# An antibody Fv against a DUF5615 domain-containing protein

The starting design was an antibody Fv that sat on a DUF5615 domain-containing protein using both its heavy chain (HC) and its light chain (LC).

Target sequence: MKIRFQADADLNQRIVRAVRRGQPAIDFQTADEAQIRTLNDPEVLATAAAEARIVVTHDRTTMPVHFATFIGRQNSPGVFVLSQFLPLKLATGELIMIWEASEAEEWTNILQFLPL

Starting design: VH: DVQLQESGPSLVKPSQTLSLTCSVTGDSIDYDAWSWIRKFPGNRLEYMGFVEDDRYIYYNPSLKSRISITRDTSKNQYYLDLNSVTTEDTATYYCANDSQDYWGQGTLVTVSA VL: DIVLTQSPATLSVTPGNSVSLSCRASQSVGNMLHWYQQKSHESPRLLIKYATTLDSGIPSRFSGSGSGTDFTLSINSVETEDFGMYFCQQLFGDPPTFGGGTKLEIK

Computed backbone of the complex, before any changes:
Amino acid sequence: MKIRFQADADLNQRIVRAVRRGQPAIDFQTADEAQIRTLNDPEVLATAAAEARIVVTHDRTTMPVHFATFIGRQNSPGVFVLSQFLPLKLATGELIMIWEASEAEEWTNILQFLPL
Amino acid sequence: DVQLQESGPSLVKPSQTLSLTCSVTGDSIDYDAWSWIRKFPGNRLEYMGFVEDDRYIYYNPSLKSRISITRDTSKNQYYLDLNSVTTEDTATYYCANDSQDYWGQGTLVTVSA
Amino acid sequence: DIVLTQSPATLSVTPGNSVSLSCRASQSVGNMLHWYQQKSHESPRLLIKYATTLDSGIPSRFSGSGSGTDFTLSINSVETEDFGMYFCQQLFGDPPTFGGGTKLEIK
Repeated sequence: MKIRFQADADLNQRIVRAVRRGQPAIDFQTADEAQIRTLNDPEVLATAAAEARIVVTHDRTTMPVHFATFIGRQNSPGVFVLSQFLPLKLATGELIMIWEASEAEEWTNILQFLPL
Repeated sequence: DVQLQESGPSLVKPSQTLSLTCSVTGDSIDYDAWSWIRKFPGNRLEYMGFVEDDRYIYYNPSLKSRISITRDTSKNQYYLDLNSVTTEDTATYYCANDSQDYWGQGTLVTVSA
Repeated sequence: DIVLTQSPATLSVTPGNSVSLSCRASQSVGNMLHWYQQKSHESPRLLIKYATTLDSGIPSRFSGSGSGTDFTLSINSVETEDFGMYFCQQLFGDPPTFGGGTKLEIK
């Protein structure tokens, strides 16, 4: 099945807009659309899992720890971690390329730092 | 194609604000994030921060109380303000694009009484 | 802060020989590591991005390898224009940090 994305609250919104413009078929939900800005990491993971969405975040410190705990008890669609220092064009291109070249099932219980 | 050029004073007194301008040609600053980096005497480099737009700005935590990075898209320029400088802020200041494959020539700023 | 330790501090080489420069991170930075060259009175020049990718216009005698904590810049058959300072930079951690540099000089 095709990947569906969930932006974490800290994700640069320009990435979401650039991905949507570059490939309009990608289902990329914003933090505002999901109403997750007040949620903690375990709650964000649970919300994304309920909708079968891969979380996209800049959080390289707390999210990996919470993800490891989460997948010990239930399945996650996955997490992609992007450095906030990754250029917008590269971040956008990586997400589109992964969406085009892979299936959602390949990322189950995987936390992946980008770029690949 | 893309060119960056720093401008501003070369001498600043302690406790004053260091203010620099980066002029960008060959691309619009609205399409990228734009950084300031400095090199101290003795070859130590420090990443200072970036600006993308008013809502997405990064400052190095070591400078966060003193630094401001802003932009003016109508002039295609972005700016560094570093408050309350000391002699330890003496450095060559560079502007650079997001990918850091385009750098300005650098401008030496000396902080001295 | 993630500390990048570059070794050796100075490397003397005869043109035509090959060299390797080391950059070690105090914690994993994945592939988020760049290499720069800086000659006297010039701006830094990006050589290698994301550990292994040659930047546009950089001669193929330059190559990068490594991931995680151990990174190497290799120069095959050093030319006289290659002498100068070499810096690594990580972009994984907050703040991004640079190594202390390796000076490549003529033997």

Numbering is sequential along each chain rather than by an antibody scheme, and residues without HC or LC belong to the target. Every structure, and every verdict on whether a swap helped, hurt or preserved binding, was computed rather than measured.

Target F85 lay between the chains, surrounded by HC Y47, HC F50, HC Y58, LC L91 and LC P96. Target R14 formed salt bridges with HC D30, HC E52 and HC D53, while HC Y56 rested against N12 and hydrogen-bonded to H58. HC D98 met P87, and LC M32, LC Y50 and LC F92 covered a nonpolar surface made of L86, L90, F113 and P115.

## The heavy-chain loops at H58 and P87

With HC Y56->H, predicted binding came out weaker than for the starting design, which remained the running best. The tyrosine had reached both N12 and H58, whereas the histidine design could not be placed reliably. A smaller, more polar ring may have covered this patch less well.

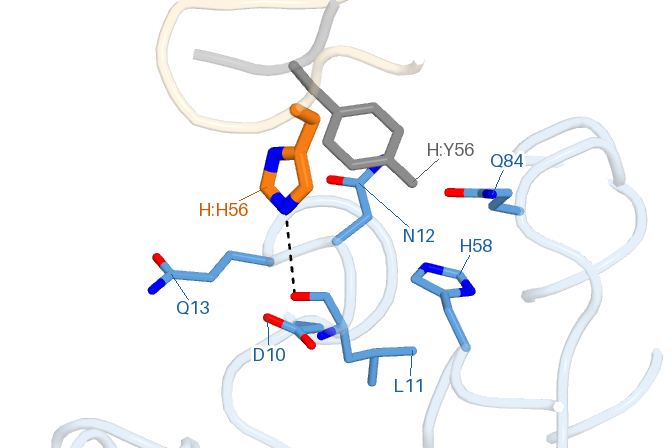
HC Y56->H beside target N12, H58 and Q84, with the old side chain gray, the new one orange and target residues blue. Each close-up shows one of several predicted models, with close polar atoms joined by dashes; only those that persist from model to model count as bonds in the text.

HC D98->E can be thought of as a predicted upgrade to binding. Glutamate kept the contact with P87 and added a hydrogen bond to the L88 backbone, plausibly because its extra methylene supplied the reach. Elsewhere, HC D30 lost its salt bridge to R14 and LC M32 lost touch with L86. This became the running best, and later designs carried HC E98.

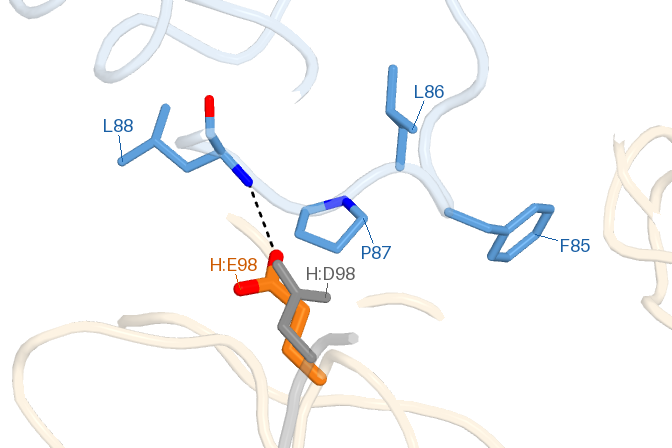
HC D98->E beside target P87 and L88.

## Around F85 and F113

Next came HC D53->N, HC Y58->H and LC F92->I, and modelled binding worsened greatly. These swaps removed a charge paired with R14 and replaced the rings lying against F85 and against R60 and F113. No dependable arrangement emerged, and the blame could not be divided among them.

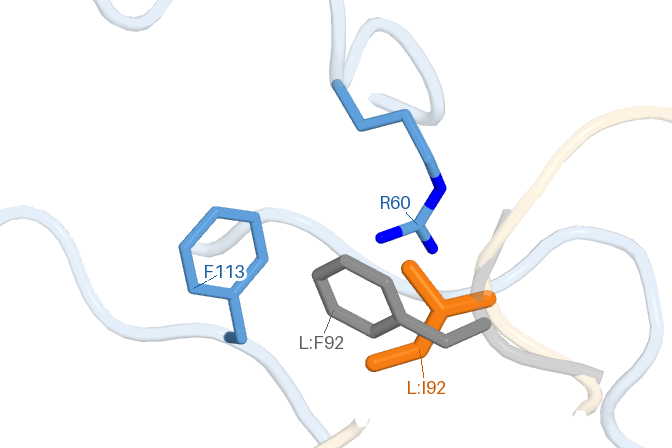
LC F92->I, overlaid on the earlier design's pose, beside target R60 and F113.

The binder bearing HC D53->E, HC Y58->R and LC F92->Q was predicted to engage the target far less tightly than the running best. Its placement was uncertain. An acid remained available for R14 this time, so suspicion fell on the loss of the two aromatic rings, although the longer acid might also have fitted poorly.

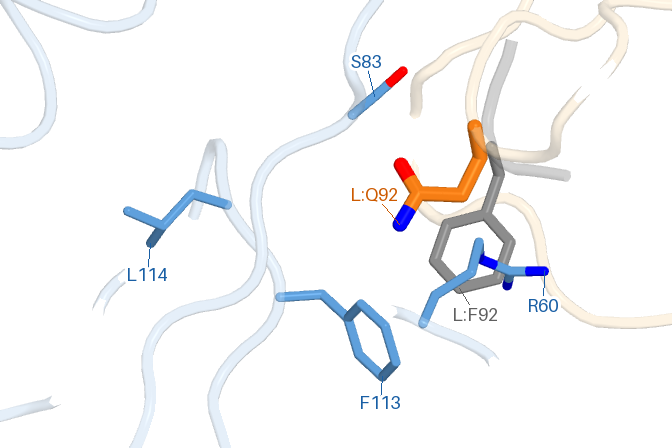
LC F92->Q beside target R60, S83 and F113.

After HC Y31->D, LC F92->Q and LC P96->L, the binder was expected to hold on much more loosely than the running best. HC Y31 had only grazed R14, but LC F92 had lain against R60 and F113, and LC P96 against F85. The light-chain swaps thus seemed the likelier causes, though no trustworthy structure confirmed this.

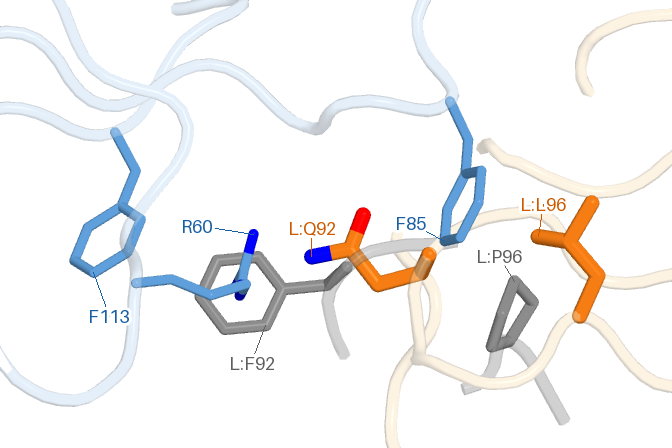
LC F92->Q and LC P96->L beside target R60, F85 and F113.

With HC Y56->N, HC Y58->N and LC P96->Y, computed binding came out far weaker than for the running best. The new contacts were unresolved. Short asparagines probably could not replace the rings against N12, H58 and F85, and a tyrosine in place of compact proline may have crowded F85.

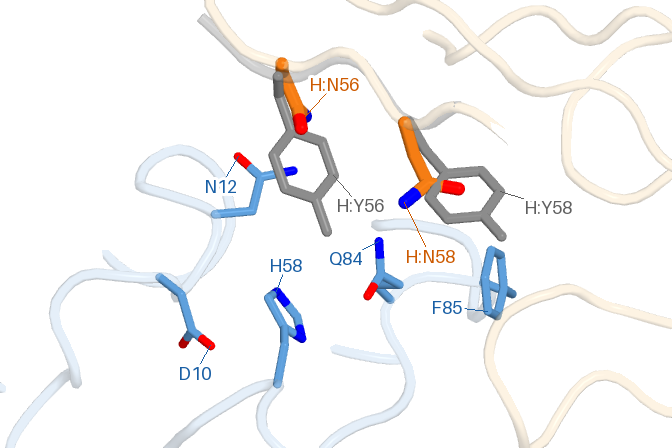
HC Y56->N and HC Y58->N, overlaid on the earlier design's pose, beside target N12, H58 and F85.

Together, HC F50->L, HC Y56->F and HC Y58->K amounted to a large predicted downgrade. Two rings around F85 were gone, as was the hydroxyl that could bond to H58, and the complex had no convincing geometry. This design alone could not show which loss mattered.

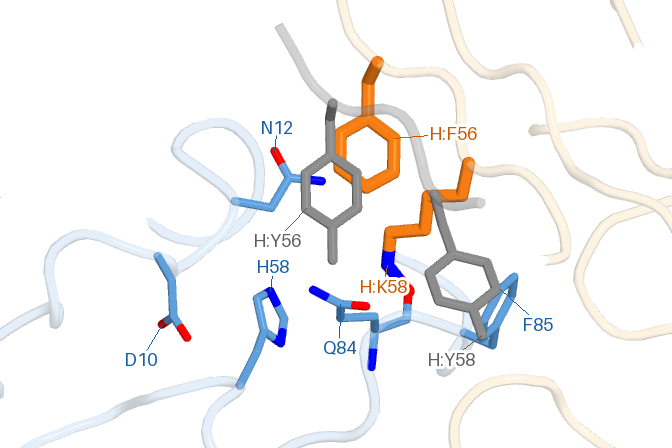
HC Y56->F and HC Y58->K beside target N12, H58 and F85.

For HC F50->I, HC Y58->F and LC F92->W, the computed consequence was much worse binding. All the new side chains were hydrophobic, yet the binder found no clear position. Shape presumably mattered too: branched isoleucine lacks a flat face for F85, and tryptophan may have been too bulky beside R60 and F113.

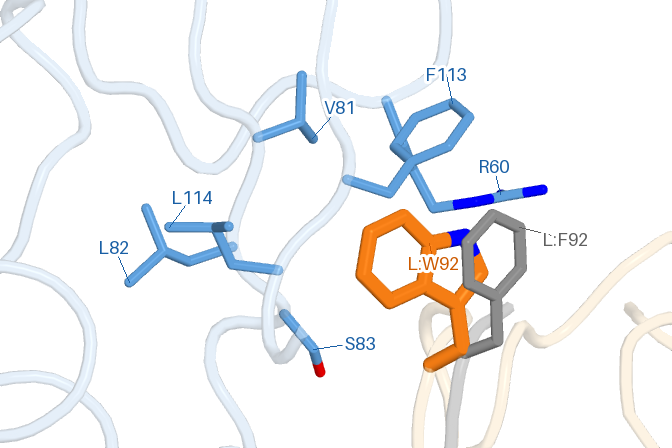
LC F92->W beside target R60, S83 and F113.

## The N12 and R14 side and its neighbours

The binder bearing HC Y31->Q was predicted to engage the target about as tightly as the running best. The tyrosine had only brushed R14, and glutamine made no lasting contact, so little seemed to depend on this side chain. The swap was not kept.

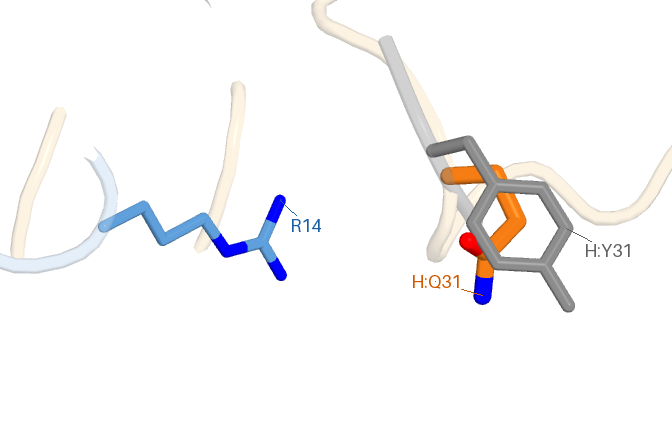
HC Y31->Q beside target R14.

After HC Y56->L, the modelled binder held on far more loosely than the running best. Leucine offered neither the ring that had lain against N12 and H58 nor the hydroxyl, and its own contacts could not be established. Since this swap stood alone, it suggested that hydrophobicity was not enough here.

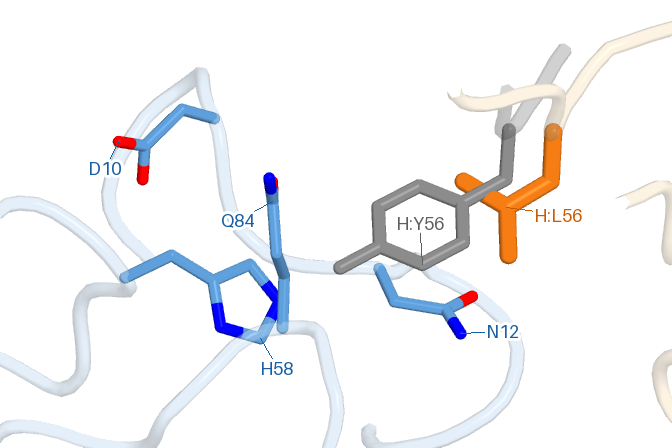
HC Y56->L beside target N12, H58 and Q84.

With HC D30->E, HC F50->G and HC D53->N, predicted binding came out far below that of the running best. No reliable structure resulted, but glycine probably left a hollow beside F85, and asparagine could not keep the salt bridge to R14. HC D30 had made a backbone hydrogen bond with R14, which glutamate could in principle retain.

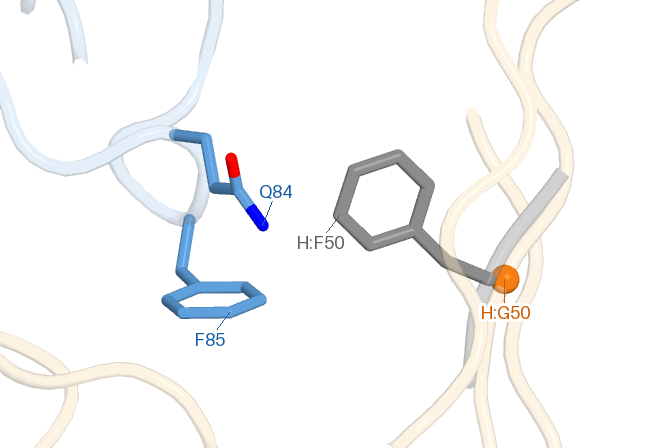
HC F50->G beside target Q84 and F85.

## The second heavy-chain loop and the CDR3 loops

HC Y56->Q, LC L91->Y and LC P96->H added up to a steep downgrade in computed binding. The ring against N12 and H58 was removed, while two nonpolar neighbours of F85 became larger and more polar. Either change could have contributed, and the binder's position was too uncertain to tell.

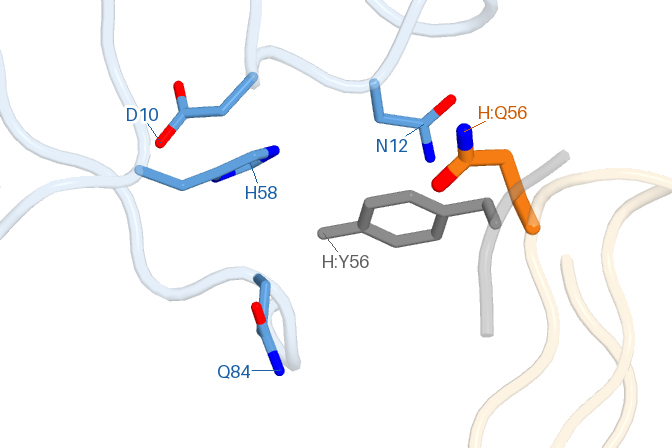
HC Y56->Q beside target N12, H58 and Q84.

The next design combined HC Y56->E, HC S99->G and LC G93->N, and predicted binding fell sharply. HC S99 had only skimmed P87, as LC G93 had R60 and F85. Trading the ring at HC 56 for an acid was therefore a plausible cause, although there was no firm structure to check.

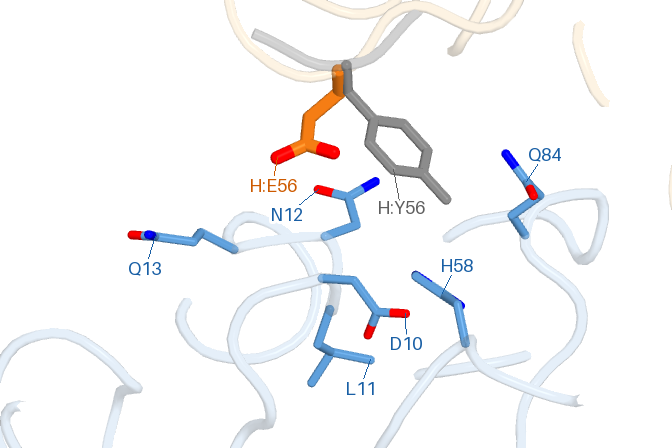
HC Y56->E beside target D10, N12 and H58.

The binder bearing HC E52->F, HC S99->Y and LC G93->A was expected to engage the target much less tightly than the running best. Phenylalanine could reproduce neither the glutamate's hydrogen bond to N12 nor its salt bridge to R14. The other swaps added bulk at marginal contacts, with unknown effect because the complex was poorly defined.

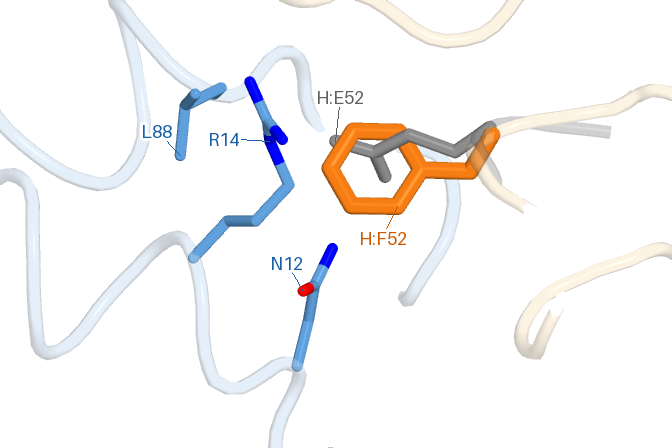
HC E52->F beside target N12, R14 and L88.

After HC E52->Q, HC Y56->F and LC N31->T, the binder was predicted to hold on far more tightly than the running best. HC Q52 gave up the salt bridge but still lay against R14 and hydrogen-bonded to N12. HC F56 lost the hydrogen bond to H58, yet its ring touched Q84 as well as N12 and H58. LC N31 had grazed P115 and L116, whereas LC T31 made no persistent contact.

Elsewhere, HC Y31 gained a backbone hydrogen bond with R14 and a contact with L88, LC M32 regained L86, and HC E98 lost its bond to L88. No single swap could take the credit, but the hydroxyl at HC 56 appeared dispensable, suggesting that the earlier design with HC F56 had suffered from its swaps around F85. All three swaps entered the running best.

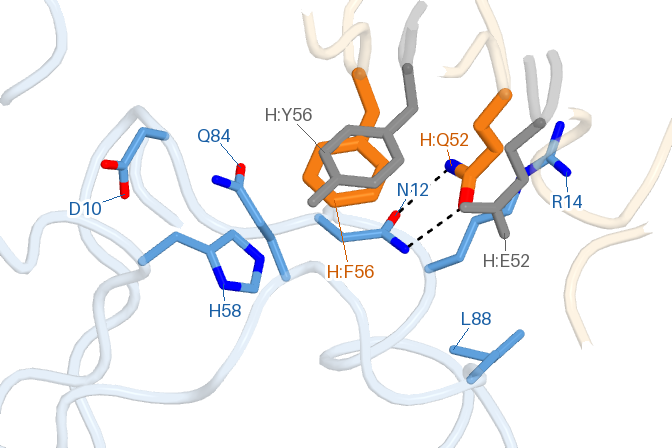
HC Y56->F and HC E52->Q beside target N12, R14, H58 and Q84.

With HC D32->G, HC Y58->F and HC S99->W, computed binding came out stronger than for that new running best. Tryptophan lay against P87 and L90, a nonpolar patch suited to a broad ring, where serine had hardly reached P87. HC F58 kept the contact with F85, and HC G32, like the aspartate, only brushed R14.

HC E98 also recovered its bond to the L88 backbone, and LC D94 gained a hydrogen bond to Q84 and a contact with F85, while HC Y31 lost its bond with R14. The tryptophan was an attractive explanation, but it was never tested alone. All three swaps were kept.

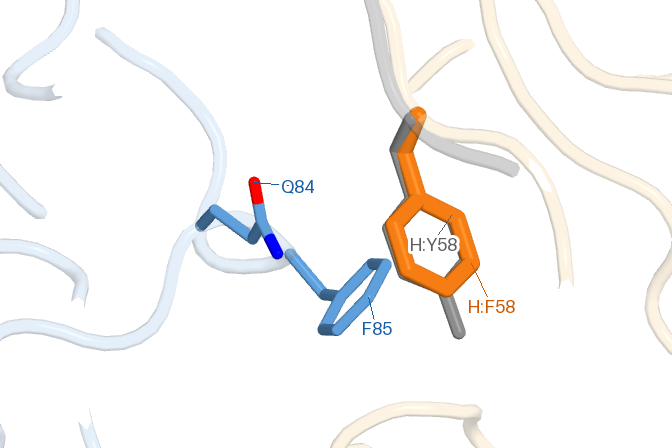
HC Y58->F beside target Q84 and F85.

## The whole interface

The best design overall carried HC D32->G, HC E52->Q, HC Y56->F, HC Y58->F, HC D98->E, HC S99->W and LC N31->T. It was predicted to bind far better than the start, with a confidently modelled interface.

Its sequence: VH: DVQLQESGPSLVKPSQTLSLTCSVTGDSIDYGAWSWIRKFPGNRLEYMGFVQDDRFIFYNPSLKSRISITRDTSKNQYYLDLNSVTTEDTATYYCANEWQDYWGQGTLVTVSA VL: DIVLTQSPATLSVTPGNSVSLSCRASQSVGTMLHWYQQKSHESPRLLIKYATTLDSGIPSRFSGSGSGTDFTLSINSVETEDFGMYFCQQLFGDPPTFGGGTKLEIK

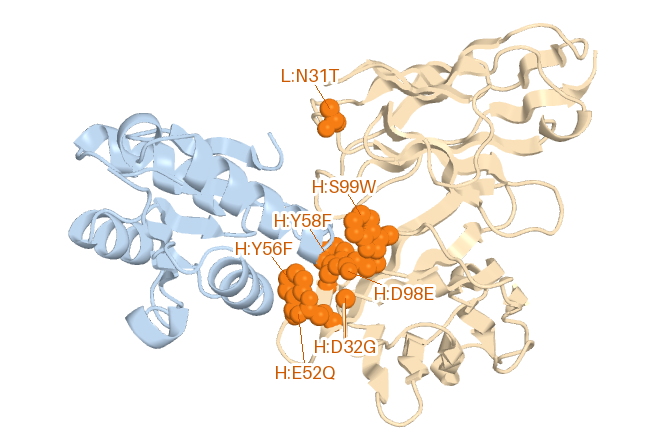
The whole final complex, with the target pale blue, the binder pale orange and side chains that differ from the start as orange spheres.

The predictions favored an enclosure for target F85 built from aromatic rings at HC 47, HC 50 and HC 58, completed by LC L91 and LC P96. They favored a six-membered aromatic ring at HC 56 against N12 and H58, and phenylalanine at LC 92 against R60 and F113. Near N12 and R14, the better designs had a hydrogen-bonding side chain at HC 52, not necessarily charged, and aspartate at HC 53. Along P87 to L90, glutamate at HC 98 helped by itself, and tryptophan at HC 99 belonged to a favorable combination.

The clearest swaps to avoid, by these predictions, were leucine and histidine at HC 56. Removing rings around F85, enlarging its light-chain neighbours, replacing LC F92 or neutralizing HC D53 also accompanied much weaker predicted binding, although each was tried only alongside other swaps.